# Tuning a nanobody against lumazine synthase

The target was 6,7-dimethyl-8-ribityllumazine synthase, an enzyme of riboflavin biosynthesis, from Photobacterium phosphoreum. Its site combined helices bearing hydrophobic side chains with a strand and neighboring loops.

Target sequence: MKVIEGAIVAPNAKVAIVIARFNSFINESLLSGALDTLKRQGQVSYDNITIIRCPGAYELPLVAQLTAKSDRYDAIIALGSVIRGGTHFEYVASECNKGLAQVALDYNIPVAFGVLTVDYLEQAIERAGTKAGNKGAEAALMLLEMVNILAQVES

Starting nanobody: EVQLVESGGGLVQPGGSLRLSCAASGFNDEYYILYWVRQAPGKGLEWVSEILLIGGETKYADSVEGRFTISRDNAKNTLYLQMNSLRPEDTAVYYCAKVKLYEDGYSYGGDSRGQGTLVTVSS

Structure prediction before any mutation:
């Protein structure tokens, strides 16, 4: 029986982080968690990390698509938060999730979802509040594993 | 981008009271939630309280309900957190912040948080 599993260490991975500006307090906490995980657990050099900022979560799929198309990166982390506050909440959350998934499939590049979609502000804070509960850190961890899995599958 | 400035922290004995203030220019009306979060030494962020600008609805974390009161003064563009019956576990850096909501489903804006104000509750 052959089992393919990904390590977490990926020191040469070129990682793009696409991050929404809206809800910046929450999103910067997600970014901090993601960067900490990439550095401490993935041993990714800061020289291999690119941060790309955009206005909101709705814009994340387009920016991620162009980032993937540039062929300069091994992996993408998408960071943002969508908090229920209007009649378009489900639309924004759904389009963001579907679009990011499509980018991963279209370009064969791992796209980690660090986008919070929550009904209440306290849920967003809880999921961006500790390293163990930080969605950005969790996304980075999953991304590191995916980079290593895909390298094995594609070889 | 709106600047947020917290004040009112300090050292207080258990059972005491403090009132935190958050001054911000440019509070627009109905599309914001204003909130307080805190970070105890070595811990993650903990949501404390919020006020929805449209309608004035307030919410509190279970750990502070009945002891803390969030309010605002529209004339002064100031958010307050009245903290009563303080306990040692309330010791933290307290931050005020805002989150913007849009009707059209777009989420954008360049909001930030303040530098924080330290509250220490000890004998």
């Amino acid at each position: 029986m052959k089992v393919i599993e990904g390590a977490i260490v990926a020191p040469n991975a070129k990682v793009a982080i696409v991050i929404a500006r809206f809800n910046s307090f929450i999103n910067e906490s997600l970014l901090s968690g993601a960067l900490d995980t990439l550095k401490r657990q993935g041993q990714v050099s800061y020289d291999n990390i690119t941060i790309i900022r955009c206005p909101g979560a709705y814009e994340l799929p387009l920016v991620a698509q162009l980032t993937a198309k540039s062929d300069r990166y091994d992996a993408i982390i998408a960071l943002g938060s969508v908090i229920r506050g209007g009649t378009h909440f489900e639309y924004v959350a759904s389009e963001c999730n579907k679009g990011l998934a499509q980018v991963a499939l279209d370009y064969n590049i791992p796209v980690a979802f660090g986008v919070l979609t929550v009904d209440y502000l306290e849920q967003a804070i809880e999921r961006a509040g500790t390293k163990a509960g930080n969605k950005g850190a969790e996304a980075a961890l999953m991304l590191l594993e995916m980079v290593n899995i895909l390298a094995q599958v594609e070889s | 981008e709106v600047q947020l400035v917290e004040s009112g922290g300090g050292l207080v004995q258990p059972g005491g009271s403090l009132r935190l203030s958050c001054a911000a220019s440019g509070f627009n009306d109905e599309y914001y939630i204003l909130y307080w979060v805190r970070q105890a030494p070595g811990k993650g962020l903990e949501w404390v309280s919020e006020i929805l600008l449209i309608g004035g609805e307030t919410k509190y974390a279970d750990s502070v309900e009945g002891r803390f009161t969030i309010s605002r003064d529209n004339a002064k563009n100031t958010l307050y957190l009245q903290m009563n019956s303080l306990r040692p576990e309330d010791t933290a850096v307290y931050y005020c912040a805002k989150v913007k909501l849009y009707e059209d489903g777009y989420s954008y804006g360049g909001d930030s948080r303040g530098q924080g104000t330290l509250v220490t509750v000890s004998s």

All structures and outcomes here were computed, not measured in the lab. Numbering runs sequentially along each chain, not by an antibody scheme, and residues belong to the binder unless marked as the target's.

In the starting model, framework residues V37, L45, Y95 and R113 gathered around target F25, while W47 lay against target L121, E122 and I125. The CDR3 loop reached target F22 and G85. Each design was made from the best one so far, called the parent.

## 1. K100M + S112D

In CDR3, K100 rested against target F22, and S112 grazed target S24. The changes left the predicted stability of the complex about the same, so the parent stayed.

M100 kept the contact with target F22, and D112 hydrogen-bonded to target N23 and S24. Losses elsewhere, including L45's backbone bond to target G129, may have offset the new bonds.

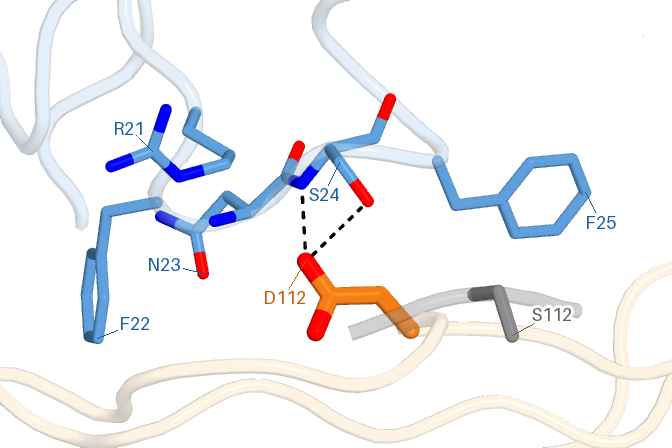
S112D beside target R21 through F25, with the old side chain gray, the new one orange and target residues blue. Only one of the repeated predictions is pictured each time, with dashes for its possible hydrogen bonds; the description keeps to bonds found in a majority of the models.

## 2. V99A + K100D

Early in CDR3, V99 contacted target N23 and L121, while K100 met target F22. Predicted affinity improved over the parent, and both changes were carried forward.

A99 still touched target L121. D100 stayed against target F22 and bonded through its backbone to target N23. Farther along, L101 and Y102 gained contacts with target I83. The smaller side chains may have let the loop settle closer, though neither change was tested alone.

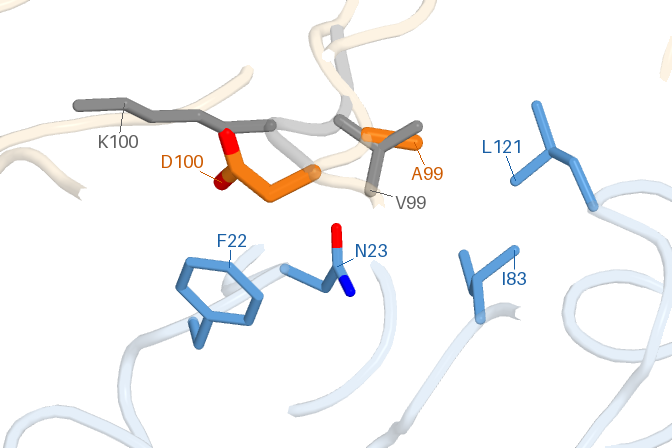
V99A + K100D with target F22, N23, I83 and L121.

## 3. D100L + G110E

D100 engaged target F22 and N23, and G110, later in CDR3, only brushed target S24. The computed verdict was detrimental.

L100 preserved the aspartate's contacts, and E110 reached target R21. However, L101's packing and Y102's backbone bond with target I83 disappeared, suggesting that the cost fell on neighboring loop residues.

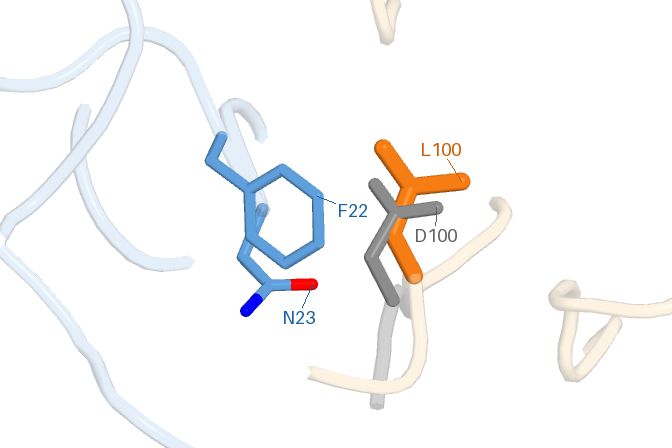
D100L with target F22 and N23.

## 4. E103Y + G110K

E103, in the middle of CDR3, lay against target G85, while G110 skimmed target S24. This variant was dropped, as it was predicted to bind worse.

Y103 spread across target F22, G56, Y58, E59 and V92, and K110's backbone bonded to target S24. Meanwhile, L101 lost its packing against target I83 and G85, and Y102 left target F22. The new ring probably won its place at its neighbors' expense.

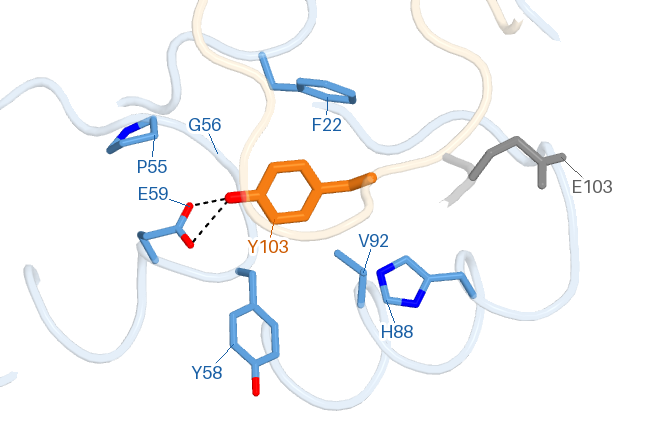
E103Y with target F22, P55, G56, Y58, E59, H88 and V92, the old binder overlaid on the new pose.

## 5. L101D + G110Q

L101 sat against target I83 and G85, and G110 was at the edge of target S24. The modelled complex was about as stable as before, and the parent was retained.

D101 bonded to the backbone of target G86, and Q110's backbone bonded to target R21. These polar gains may have balanced lost hydrophobic packing, including that of A97 on target F25.

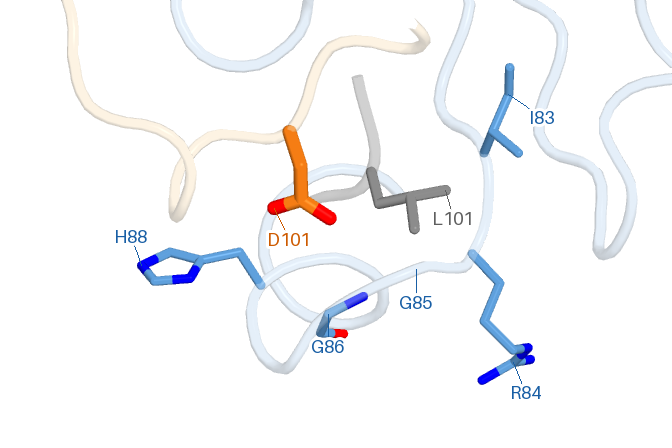
L101D with target I83, R84, G85, G86 and H88.

## 6. E103G + Y106F

Within CDR3, E103 touched target G85 and Y106 touched target P55. Predicted affinity fell far below the parent's.

The binder could not be placed reliably, so contacts cannot explain the decline. Glycine adds flexibility and phenylalanine lacks tyrosine's hydroxyl, but their effects could not be separated.

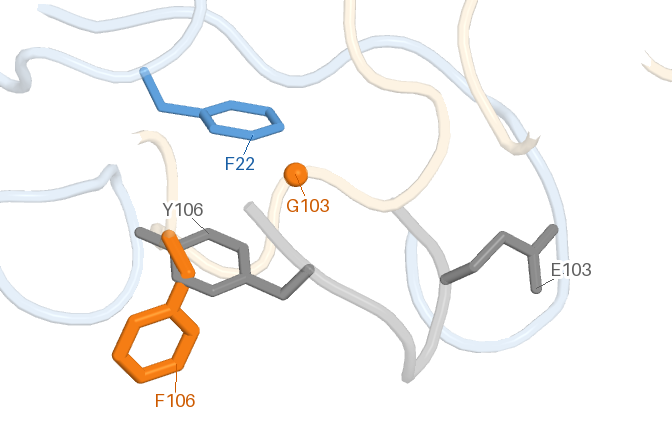
E103G + Y106F with target F22, the old binder overlaid on the new pose.

## 7. E103G + D104S

E103 contacted target G85, and its neighbor D104 grazed target H88. The prediction judged this pair detrimental.

G103 only skimmed target H88, and S104 found no lasting partner. L101 lost target I83, and Y102 lost its bond to target A57. A looser loop may have supported those two side chains less well.

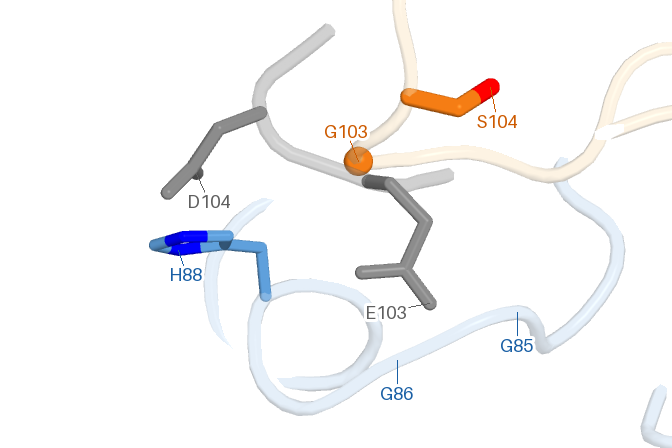
E103G + D104S with target G85, G86 and H88.

## 8. Y102V + S112H

Y102 nestled against target F22, V82 and V92 and bonded to the backbones of target A57 and I83. S112 hydrogen-bonded to target S24 and F25. Predicted binding showed no real gain or loss, so the parent stayed.

V102 kept the hydrophobic partners, reached target H88 and F89, and added backbone bonds to target G85 and G86. H112 gave up the serine's bonds, so a gain at one position may have cancelled a loss at the other.

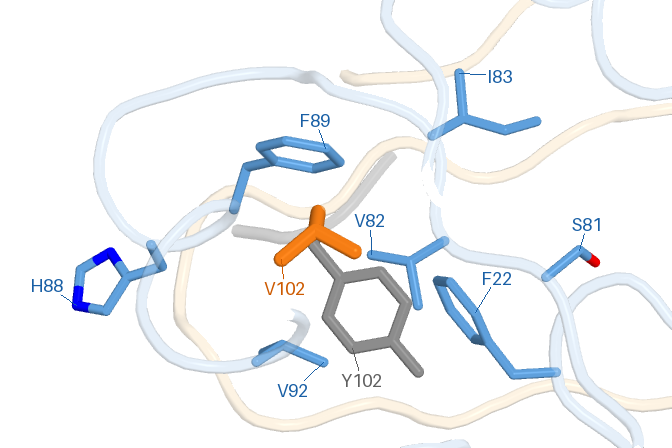
Y102V with target F22, S81, V82, I83, H88, F89 and V92.

## 9. Y102D + E103G

The Y102 ring lay among target F22, V82 and V92, with E103 against target G85. The pair was predicted to stabilize the complex, and this design became the parent.

D102 retained the backbone bond to target I83, bonded to the backbones of target G85, G86 and F89, and touched target H88. G103 made only faint contacts. Backbone NH groups in a glycine-rich loop can cradle a carboxylate, which plausibly suited aspartate here. E103G had appeared in two losing designs that kept Y102, so its effect may depend on its neighbor.

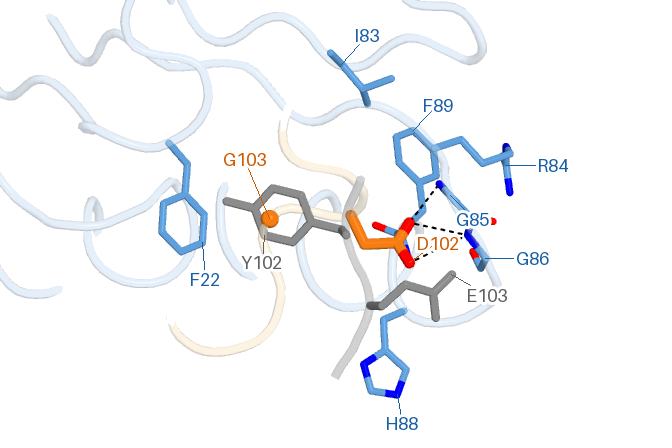
Y102D + E103G with target F22, I83, R84, G85, G86, H88 and F89.

## 10. Y31D + Y106D

In CDR1, Y31 touched target G85 and bonded to its backbone, while Y106 now only brushed target F22. Computed affinity rose above the parent's, and both changes were kept.

D31 had no persistent contact, and D106 merely grazed target R21 and F22, so contacts do not explain the gain. Attraction between D106 and the positive target R21 is one possibility, although E50 also came near the like-charged target E122.

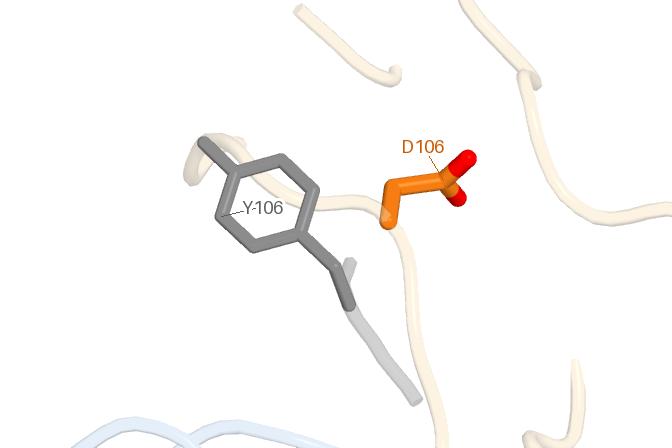
Y106D, with the old binder overlaid on the new pose and no target residue close enough to draw.

## 11. G55D + D104S

G55 in CDR2 had no regular contact with the target, and D104 lightly touched target F22. The modelled effect was slightly detrimental.

D55 remained unengaged, and S104 made the same faint contact. Around target F25, Y35 gained packing while Y95 lost it. Nothing at the changed positions clearly explained the small decline.

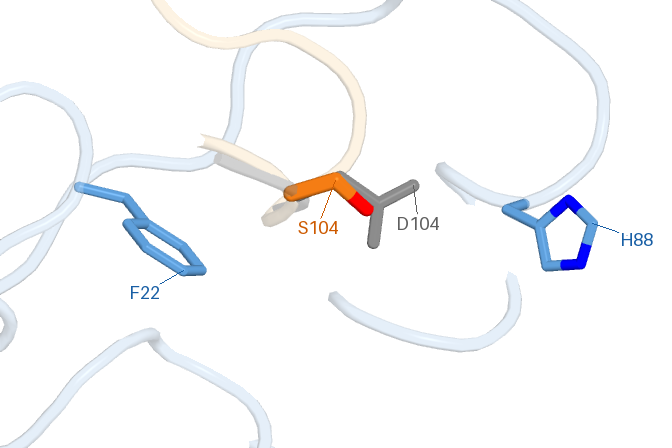
D104S with target F22 and H88.

## 12. D104S + G109P

In CDR3, D104 skimmed target F22 and G109 skimmed target R21. The variant was expected to bind worse and was set aside.

S104 met target V92, and P109 lay against target R21, F22 and P55, but D102 lost its packing on target G86. Proline restricts the backbone and may have shifted the loop into a less favorable shape.

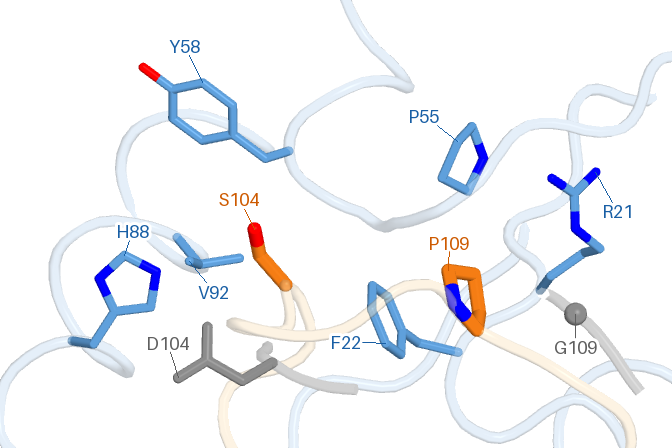
D104S + G109P with target R21, F22, P55, Y58, H88 and V92, the old binder overlaid on the new pose.

## 13. D100E + D104S

D100 rested on target F22 and hydrogen-bonded to target N23, while D104 brushed target F22. Together the changes destabilized the predicted complex.

E100 and S104 kept those contacts, but S112 lost its bonds to the backbones of target S24 and F25. Glutamate's extra length may have disturbed the base of CDR3, though D104S could share the blame.

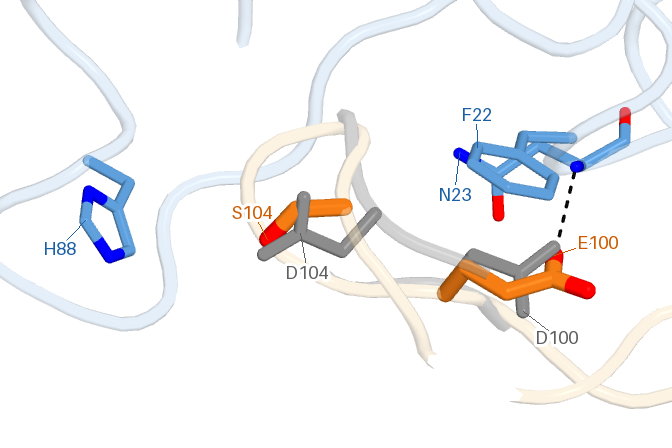
D100E + D104S with target F22, N23 and H88.

## 14. I33Y + G103Y

I33 in CDR1 contacted target L121, and G103 sat loosely near target F22, G56, V82 and V92. Predicted affinity declined steeply from the parent.

Y33 still met target L121, while Y103 packed broadly and bonded to target E59. Yet W47 lost target L121, D100 lost a bond to target N23, and D102 lost packing on target G86. The added bulk likely displaced established contacts, though either ring could be responsible.

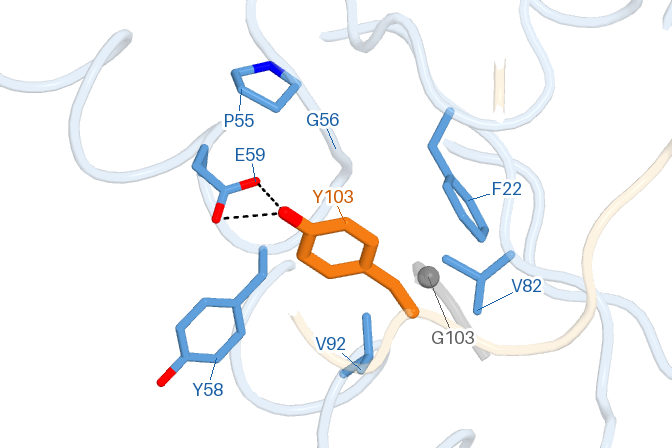
G103Y with target F22, P55, G56, Y58, E59, V82 and V92.

## 15. D106Y + S112T

D106 grazed target R21 and F22, and S112 bonded to target S24 and F25. The computed verdict on this pair was detrimental.

The restored Y106 bonded to target R21 and touched target P55, but T112 lost the serine's hydrogen bonds. Threonine's extra methyl may have fitted poorly, and removing the charge at position 106 may also have mattered.

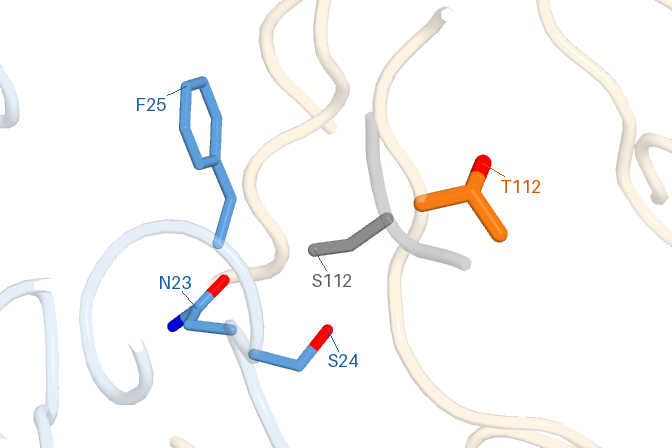
S112T with target N23, S24 and F25.

## 16. D100E + D106T

D100 engaged target F22 and N23, while D106 lay at the fringe of target R21 and F22. With weaker predicted binding, this variant was dropped.

E100 reproduced the aspartate's contacts, and T106 brushed target F22. The contacts offer no clear cause, but the result fits a preference for aspartate at one or both positions.

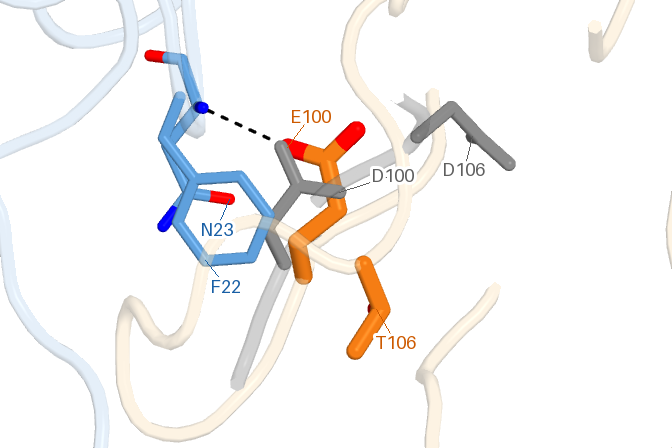
D100E + D106T with target F22 and N23.

## What this target wants

The best was design 10, carrying Y31D + V99A + K100D + Y102D + E103G + Y106D. It was predicted to bind far better than the start, with moderate confidence in its interface.

Final sequence: EVQLVESGGGLVQPGGSLRLSCAASGFNDEDYILYWVRQAPGKGLEWVSEILLIGGETKYADSVEGRFTISRDNAKNTLYLQMNSLRPEDTAVYYCAKADLDGDGDSYGGDSRGQGTLVTVSS

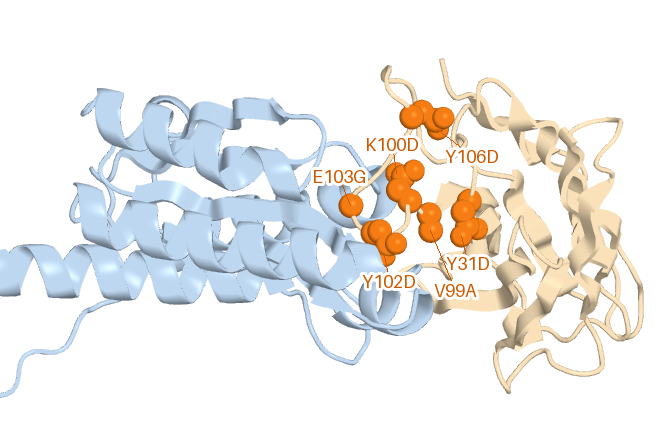
The final complex, with the target pale blue, the binder pale orange and side chains that differ from the start as orange spheres.

The predictions favored an interface in two parts. One was a largely hydrophobic face, with V37, L45, Y95, A97 and R113 around target F25, and I33, Y35, W47 and a small A99 over target L121. Most of these were never varied, so their importance is inferred from contacts.

The other was a CDR3 whose short polar side chains bonded to target backbone: D100 at target N23, D102 at target G85, G86 and F89, and S112 at target S24 and F25. L101 covered target I83, although a design with aspartate there fared about as well. Glycine at 103 was favored alongside D102, as were aspartates at 31 and 106 despite their scant contact.

The predictions disfavored designs with tyrosine at 103, proline at 109, leucine or glutamate replacing D100, or serine replacing D104. Because changes always came in pairs, these preferences describe combinations. Overall, the models favored a compact, acidic loop, and extra contacts from bulky side chains tended not to pay when existing ones were lost.